Designing a minibinder against a bacterial FlgO domain-containing protein

Target sequence: MCNRIKIQYFSLMFVTFFTLSPLAAFAGNDPSIQGDLRTEIKIAMQALIERNTINDTYRLYDPIKGKLLHLQLVKLHEGIVKKGDYFVSCADFKDAAGNLVDLDFLVLQDGTKMIATQAIIHKANGKKRQYHLEG

Starting binder: QKFKSEEEKEKALKEIKELMKDKDPEVSRMAKIVYRVVKSGIDPDPGDMYKVLQKKYEKVKAAQ

Predicted structure:
């Protein structure tokens, strides 16, 4: 019984690899936000991050932990959503201990100008926060 | 959109660096941001950042 599992493991690994399709749905992406608009929203996020960066780390107060975080930007996400009269765009950061911190940025449109006004912690230490911008 | 080569990226970085000196703060401030993003590699589409900066510059110059 146990000695025949070798063939089943090989078949299961092959099927599992094949069924783990590369087709990923971007659940937090609005397809109408493309091209220059998409890029300008990302640039606005960077402007906010830069304004609040001291000695190469982004400073963000975490009201749940009651402390000022020192975050290093890792990656800008591709997904952007519109929530009524504002946009939400995400980025991955890591804290001083190397833990991943997902931030959501609120971006407003003022005519032809994009303005990021705040960041909210969406996920920290693998735990999704109850209050976040993505809903 | 990515740059097609390291040479194209370096040429873009030189142009962006000159735009960081532009007298119009809308151009120079955006150029500083785009320069850092392109140089650091944190965005998967650095060519898109470069194109948006070029369009901003052209729009600002057309309005003068």
């Amino acid at each position: 019984m146990c000695n025949r599992i070798k063939i089943q493991y090989f078949s299961l690994m092959f099927v599992t690899f094949f069924t783990l399709s590369p087709l990923a749905a971007f659940a937090g992406n609005d397809p109408s936000i493309q091209g220059d608009l998409r890029t300008e929203i990302k640039i606005a996020m960077q402007a906010l991050i830069e304004r609040n960066t001291i000695n190469d780390t982004y400073r963000l107060y975490d009201p749940i932990k009651g402390k000022l975080l020192h975050l290093q930007l890792v990656k800008l996400h591709e997904g952007i959503v519109k929530k009524g009269d504002y946009f939400v765009s995400c980025a991955d950061f890591k804290d001083a201990a190397g833990n991943l911190v997902d931030l959501d940025f609120l971006v407003l449109q003022d005519g032809t100008k994009m303005i990021a006004t705040q960041a909210i912690i969406h996920k920290a230490n693998g735990k999704k926060r109850q209050y976040h911008l993505e809903g | 959109q990515k740059f097609k080569s390291e040479e194209e990226k370096e040429k873009a970085l030189k142009e962006i660096k000159e735009l960081m000196k532009d007298k119009d703060p809308e151009v120079s401030r955006m150029a500083k941001i785009v320069y850092r993003v392109v140089k650091s590699g944190i965005d998967p589409d650095p060519g898109d950042m470069y194109k948006v900066l070029q369009k901003k510059y052209e729009k600002v110059k057309a309005a003068q």

Every structure and every change in binding described here is computed, with nothing measured at the bench.

Variant 1. We begin with Ile33Thr and Met49Trp. Ile33, in the binder's second helix, rests against target Gln46 and Ala47, while Met49, in its third, meets target Thr39, Lys42 and Ile43. Predicted binding is improved, making this the running best. Thr33 hydrogen-bonds to target Glu50, and Trp49 extends its reach to target Gln46 and Leu76, although binder Asp43 leaves Leu76. Either the polar bond or the broader packing could be responsible.

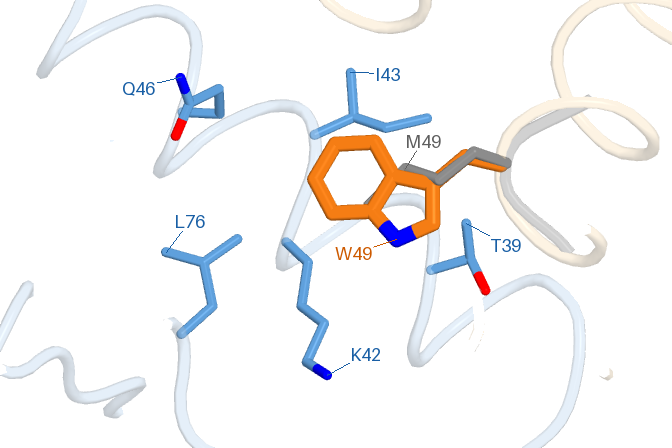
Met49Trp beside target Thr39, Lys42, Ile43, Gln46 and Leu76, with the old side chain gray, the new one orange and the target blue. The close-ups each come from a single predicted structure, whose polar contacts are dashed; the text goes by what most predictions agree on, which may be fewer bonds.

Variant 2. Ile42Tyr changes a binder loop residue that lies against Leu73 and Leu76 of a target strand, sharing a backbone hydrogen bond with Leu76. This is a better predicted binder, and we keep it. Tyr42 has the same partners, and binder Arg36 loses its salt bridge to target Glu50, so the contacts leave the gain unexplained.

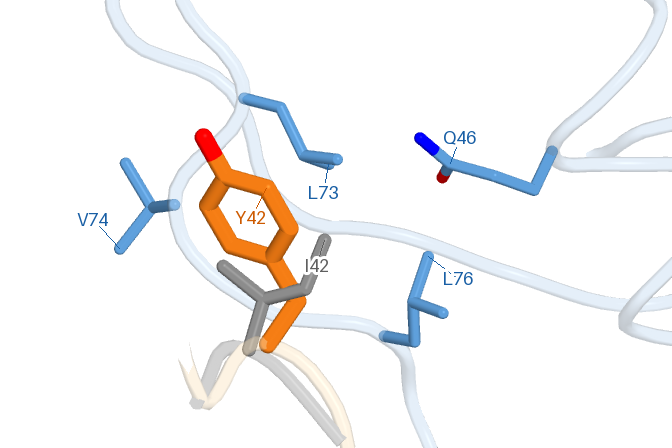
Ile42Tyr with target Gln46, Leu73, Val74 and Leu76.

Variant 3. Tyr42Phe removes the hydroxyl from that same residue, and Lys55Leu replaces a third-helix lysine salt-bridged to target Asp36. The prediction scores far below the running best. No reliable complex emerges. Losing the charge pair is a plausible cause, but we cannot separate the two mutations.

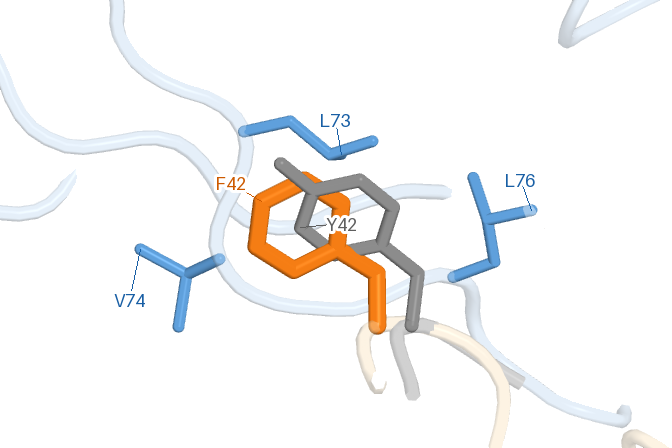
Tyr42Phe with target Leu73, Val74 and Leu76.

Variant 4. Now consider Pro44Lys, where the binder's loop proline touches target Glu78. Predicted binding is improved, and the mutation is carried forward. Lys44 keeps the contact and adds a salt bridge to Glu78. Finding a charged partner probably helps, and so might freeing the loop from proline's rigidity.

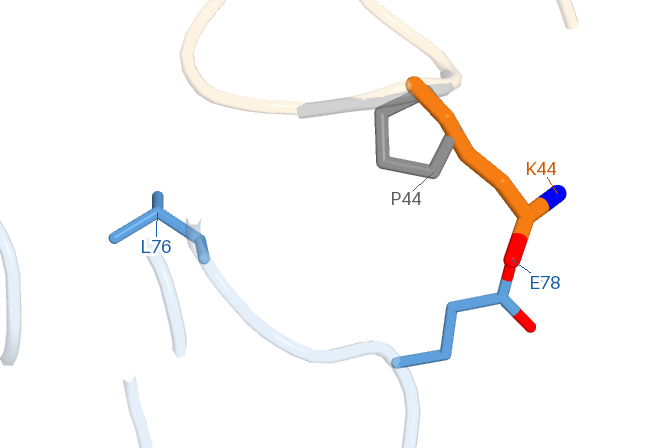
Pro44Lys with target Leu76 and Glu78.

Variant 5. We combine Lys44Asp, Trp49Phe and Lys59Glu. Lys44 pairs with target Glu78, Trp49 spans target Thr39, Lys42, Ile43, Gln46 and Leu76, and Lys59, in the third helix, has no lasting partner. The result is a better predicted binder and our new running best. Asp44 bridges to target Lys75 despite Glu78's like charge nearby, Phe49 keeps Thr39, Lys42 and Ile43, and Glu59 stays unengaged. Binder Thr33 and Val34 replace Met30 against target Ile43, and binder Tyr42 reaches target Gln46. The helices may fit more snugly, though no single mutation can take the credit.

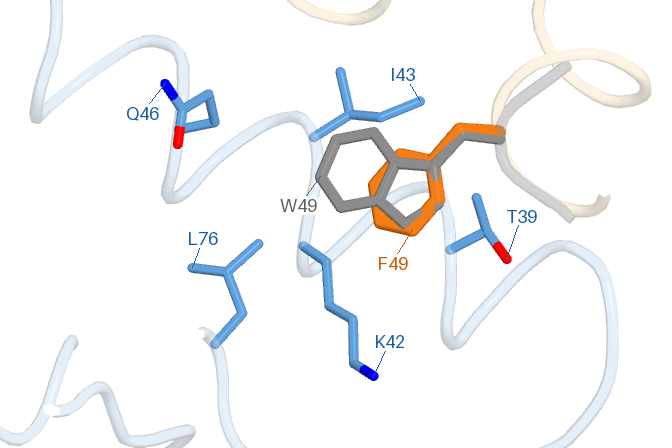
Trp49Phe with target Thr39, Lys42, Ile43, Gln46 and Leu76.

Variant 6. Asp48Tyr alters a third-helix residue that only grazes target Thr39. Predicted binding is sharply reduced. The model cannot place the binder with confidence, perhaps because this spot needs a short or acidic side chain.

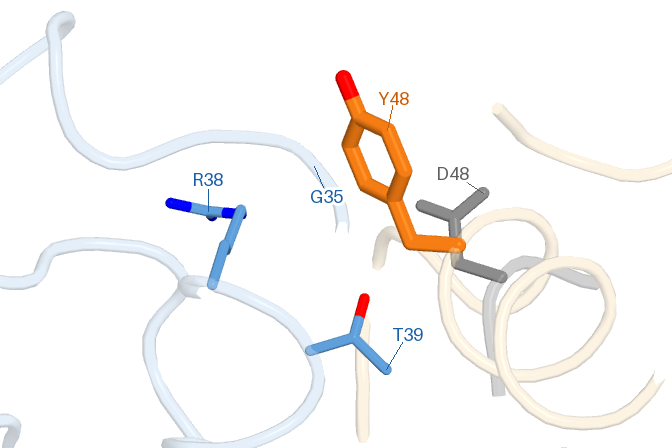
Asp48Tyr with target Gly35, Arg38 and Thr39.

Variant 7. In the second helix, Val34Met changes a residue nestled against target Ile43. This is a much poorer predicted binder. With no dependable structure to inspect, we can only infer that the longer methionine crowds a space that suits valine.

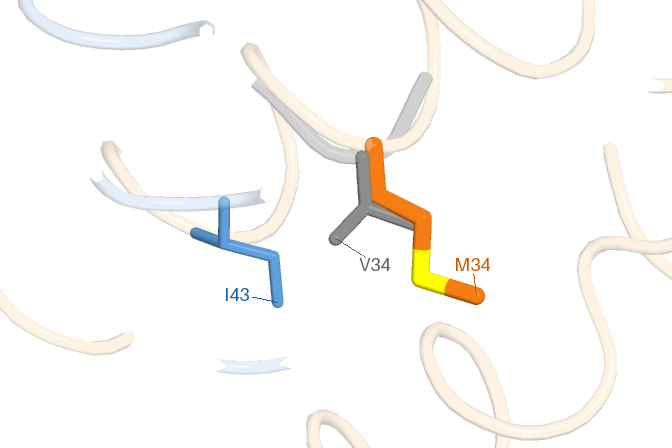
Val34Met, laid onto the earlier design's pose, with target Ile43.

Variant 8. Next come Arg36Lys and Val52Thr. Second-helix Arg36 leans on target Glu50, and third-helix Val52 on target Asp36, Thr39 and Ile43. Predicted binding is essentially unchanged, so the running best stands. Lys36 stays against Glu50, while Thr52 trades packing for hydrogen bonds to Asp36 and Thr39. Binder Asp43 and Asp48 gain salt bridges to target Arg38, but binder Thr33 loses its bond to Glu50. Gains and losses may cancel.

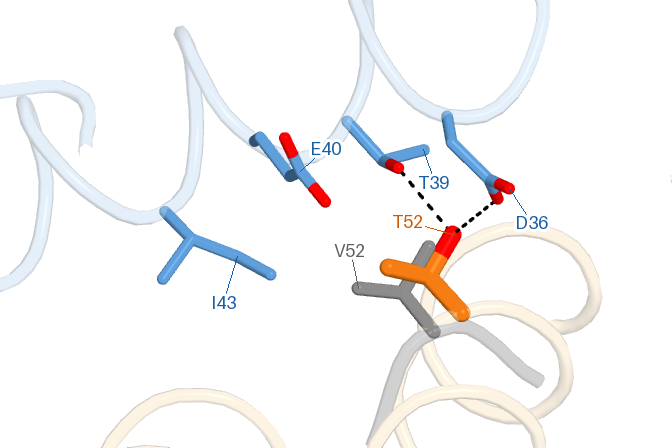
Val52Thr with target Asp36, Thr39, Glu40 and Ile43.

Variant 9. Here we have Lys32Pro, Gly41Asn and Val52Phe. Second-helix Lys32 brushes target Glu50, the backbone of loop residue Gly41 hydrogen-bonds to target Lys75, and Val52 sits as before. The prediction scores level with the running best, which we retain. Pro32 remains peripheral, Asn41 preserves the backbone bond, and Phe52 adds target Glu40 to valine's partners. Position 52 seems to have room to spare.

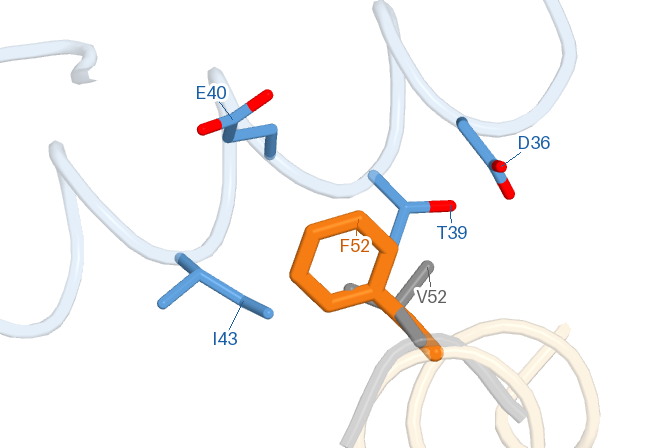
Val52Phe with target Asp36, Thr39, Glu40 and Ile43.

Variant 10. Asp48Gln returns to the aspartate that skims target Thr39. Predicted binding is reduced. Gln48 does touch target Gly35 and Thr39 and hydrogen-bonds to target Asp36. However, binder Asp43 switches its salt bridge from target Lys42 to Arg38, and binder Val52 loses target Ile43. As with tyrosine, a larger, uncharged residue here may unsettle its neighbors.

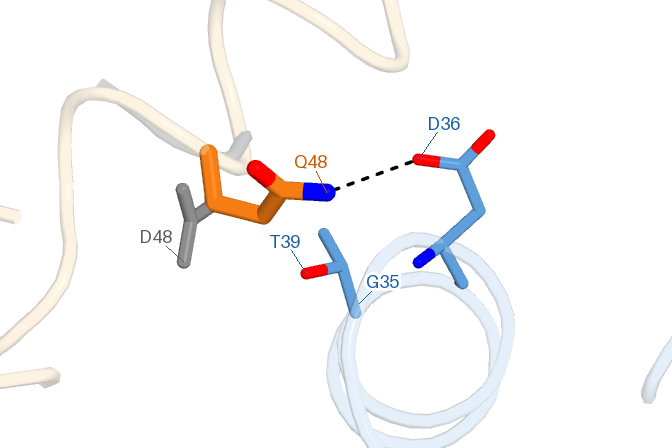
Asp48Gln with target Gly35, Asp36 and Thr39.

Variant 11. We take Thr33Val, Val37Arg and Tyr42Asp together. Thr33 contacts target Ile43 and Gln46 and bonds to Glu50, second-helix Val37 touches Gln46, and Tyr42 covers target Gln46, Leu73 and Leu76. This is a poorer predicted binder. Val33 cannot make the Glu50 bond, although Arg37 gains one to Gln46. Asp42 gives up the leucines and moves its backbone bond from Leu76 to target Lys75, which binder Gly41 and Asp44 both release. That disrupted loop is a likely culprit, but the other mutations may contribute.

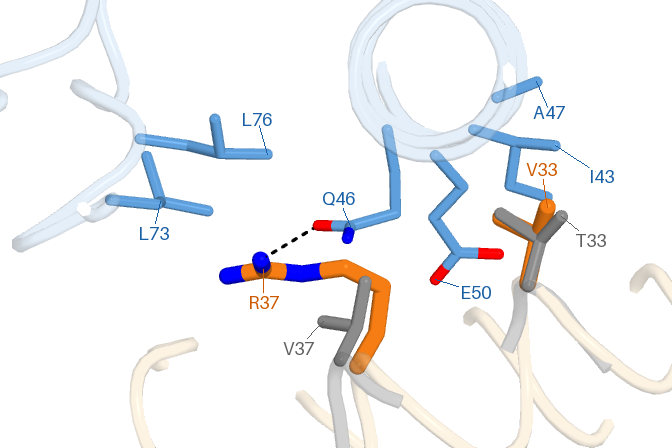
Thr33Val and Val37Arg with target Ile43, Gln46, Ala47, Glu50, Leu73 and Leu76.

Variant 12. Asp45Asn neutralizes a binder loop charge close to the similarly negative target Glu78. Predicted binding hardly moves, and we keep aspartate. Asn45 makes only glancing contact with Glu78, suggesting that the repulsion costs little.

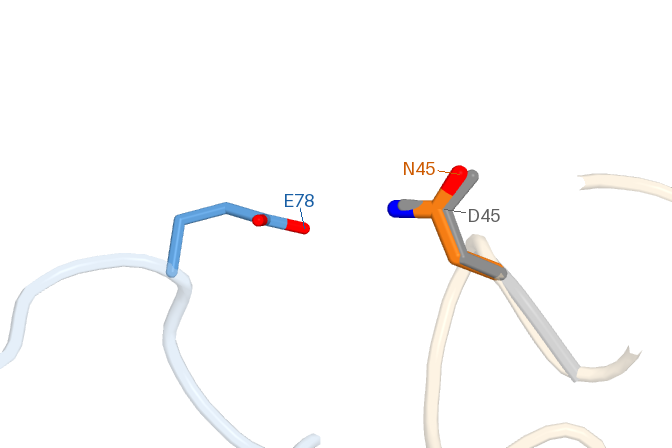
Asp45Asn with target Glu78.

Variant 13. Gly41Leu puts a side chain on the glycine whose backbone bonds to target Lys75. The prediction scores far below the running best. No trustworthy arrangement is found. Since asparagine is tolerated in variant 9, the loop may need a backbone turn that glycine and asparagine adopt more readily than leucine.

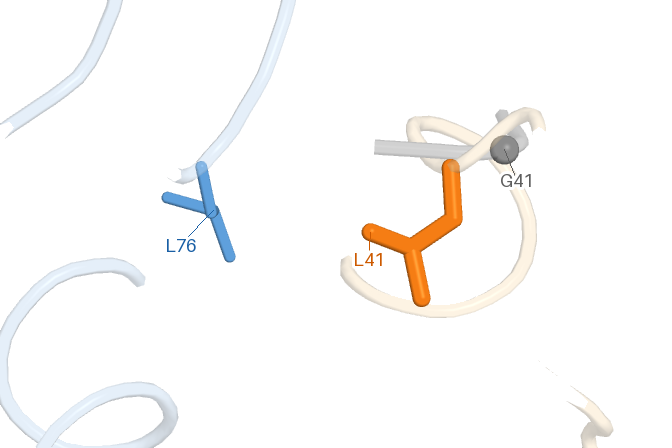
Gly41Leu, laid onto the earlier design's pose, with target Leu76.

Variant 14. Arg36His, at the residue leaning on target Glu50, is paired with Asp45Asn near target Glu78. Predicted binding is about the same, and neither is adopted. His36 both touches and hydrogen-bonds to Glu50, while Asn45 again grazes Glu78. Several polar side chains apparently serve at position 36.

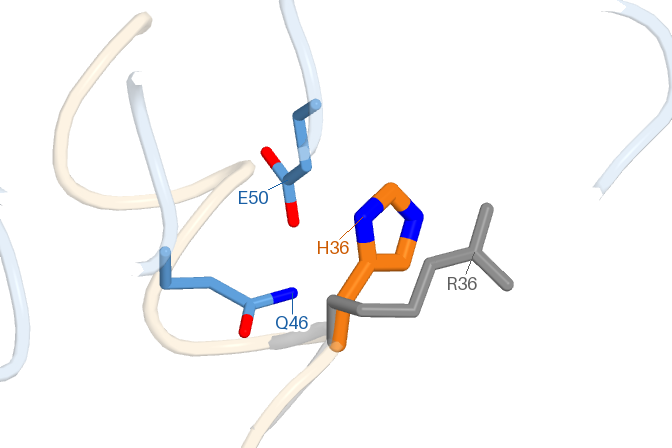
Arg36His with target Gln46 and Glu50.

Variant 15. Tyr42Val shrinks the residue covering target Gln46, Leu73 and Leu76. It scores even with the running best in the prediction, so tyrosine stays. Val42 retains both leucines and the backbone bond to Leu76, exchanging Gln46 for target Val74, while binder Gly41 loses its Lys75 bond. Nonpolar contact and backbone pairing appear to matter more than a ring.

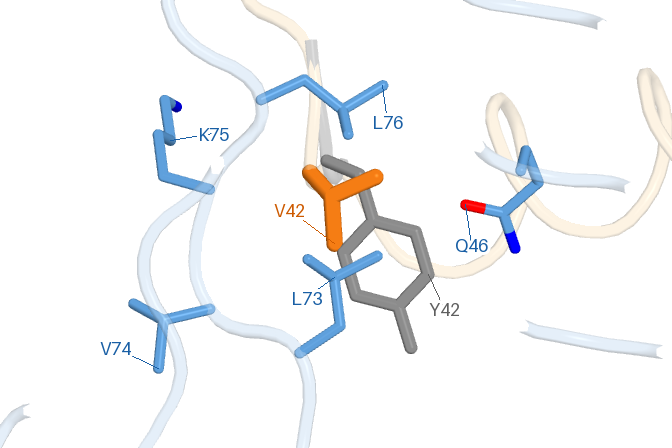
Tyr42Val with target Gln46, Leu73, Val74, Lys75 and Leu76.

Variant 16. Gly41Phe and Phe49Trp enlarge the glycine bonded to target Lys75 and the phenylalanine resting on target Thr39, Lys42 and Ile43. Predicted binding is greatly reduced. The binder's placement becomes uncertain. Tryptophan fits in earlier designs and leucine at 41 does badly alone, so suspicion falls on Phe41, without proof.

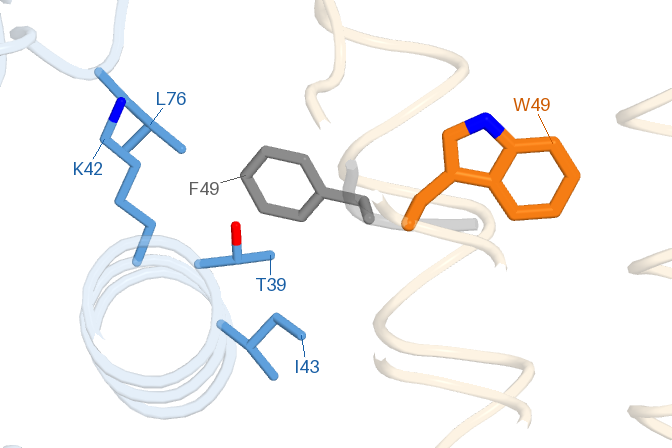
Phe49Trp, laid onto the earlier design's pose, with target Thr39, Lys42, Ile43 and Leu76.

The best design overall is variant 5, carrying Ile33Thr, Ile42Tyr, Pro44Asp, Met49Phe and Lys59Glu. It is a far better predicted binder than the start, with a confidently modelled interface.

Final binder: QKFKSEEEKEKALKEIKELMKDKDPEVSRMAKTVYRVVKSGYDDDPGDFYKVLQKKYEEVKAAQ

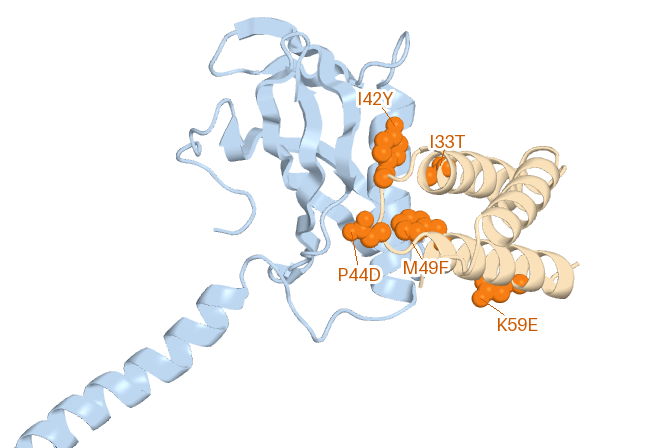
The final complex, with the target pale blue, the binder pale orange and side chains that differ from the start as orange spheres.

So what does this target want? Along its helix, the predictions favor an aromatic residue at binder position 49 against Thr39, Lys42 and Ile43, with compact valines at binder 34 and 37 meeting Ile43 and Gln46. Polar partners flank that packing: binder Thr33 for target Glu50, and binder Lys55 for target Asp36, though neither is tested alone. Binder positions 36, 45 and 52 appear more forgiving.

Along the target's strand, the predictions favor tyrosine or valine at binder 42, covering Leu73 and Leu76 and pairing with the backbone. Binder Asp43 and Asp44 supply charges for target Lys42 and Lys75. The changes to avoid are bulky hydrophobic residues at binder 41, methionine at 34, larger neutral replacements for Asp48 and, less certainly, aspartate at 42 or leucine at 55.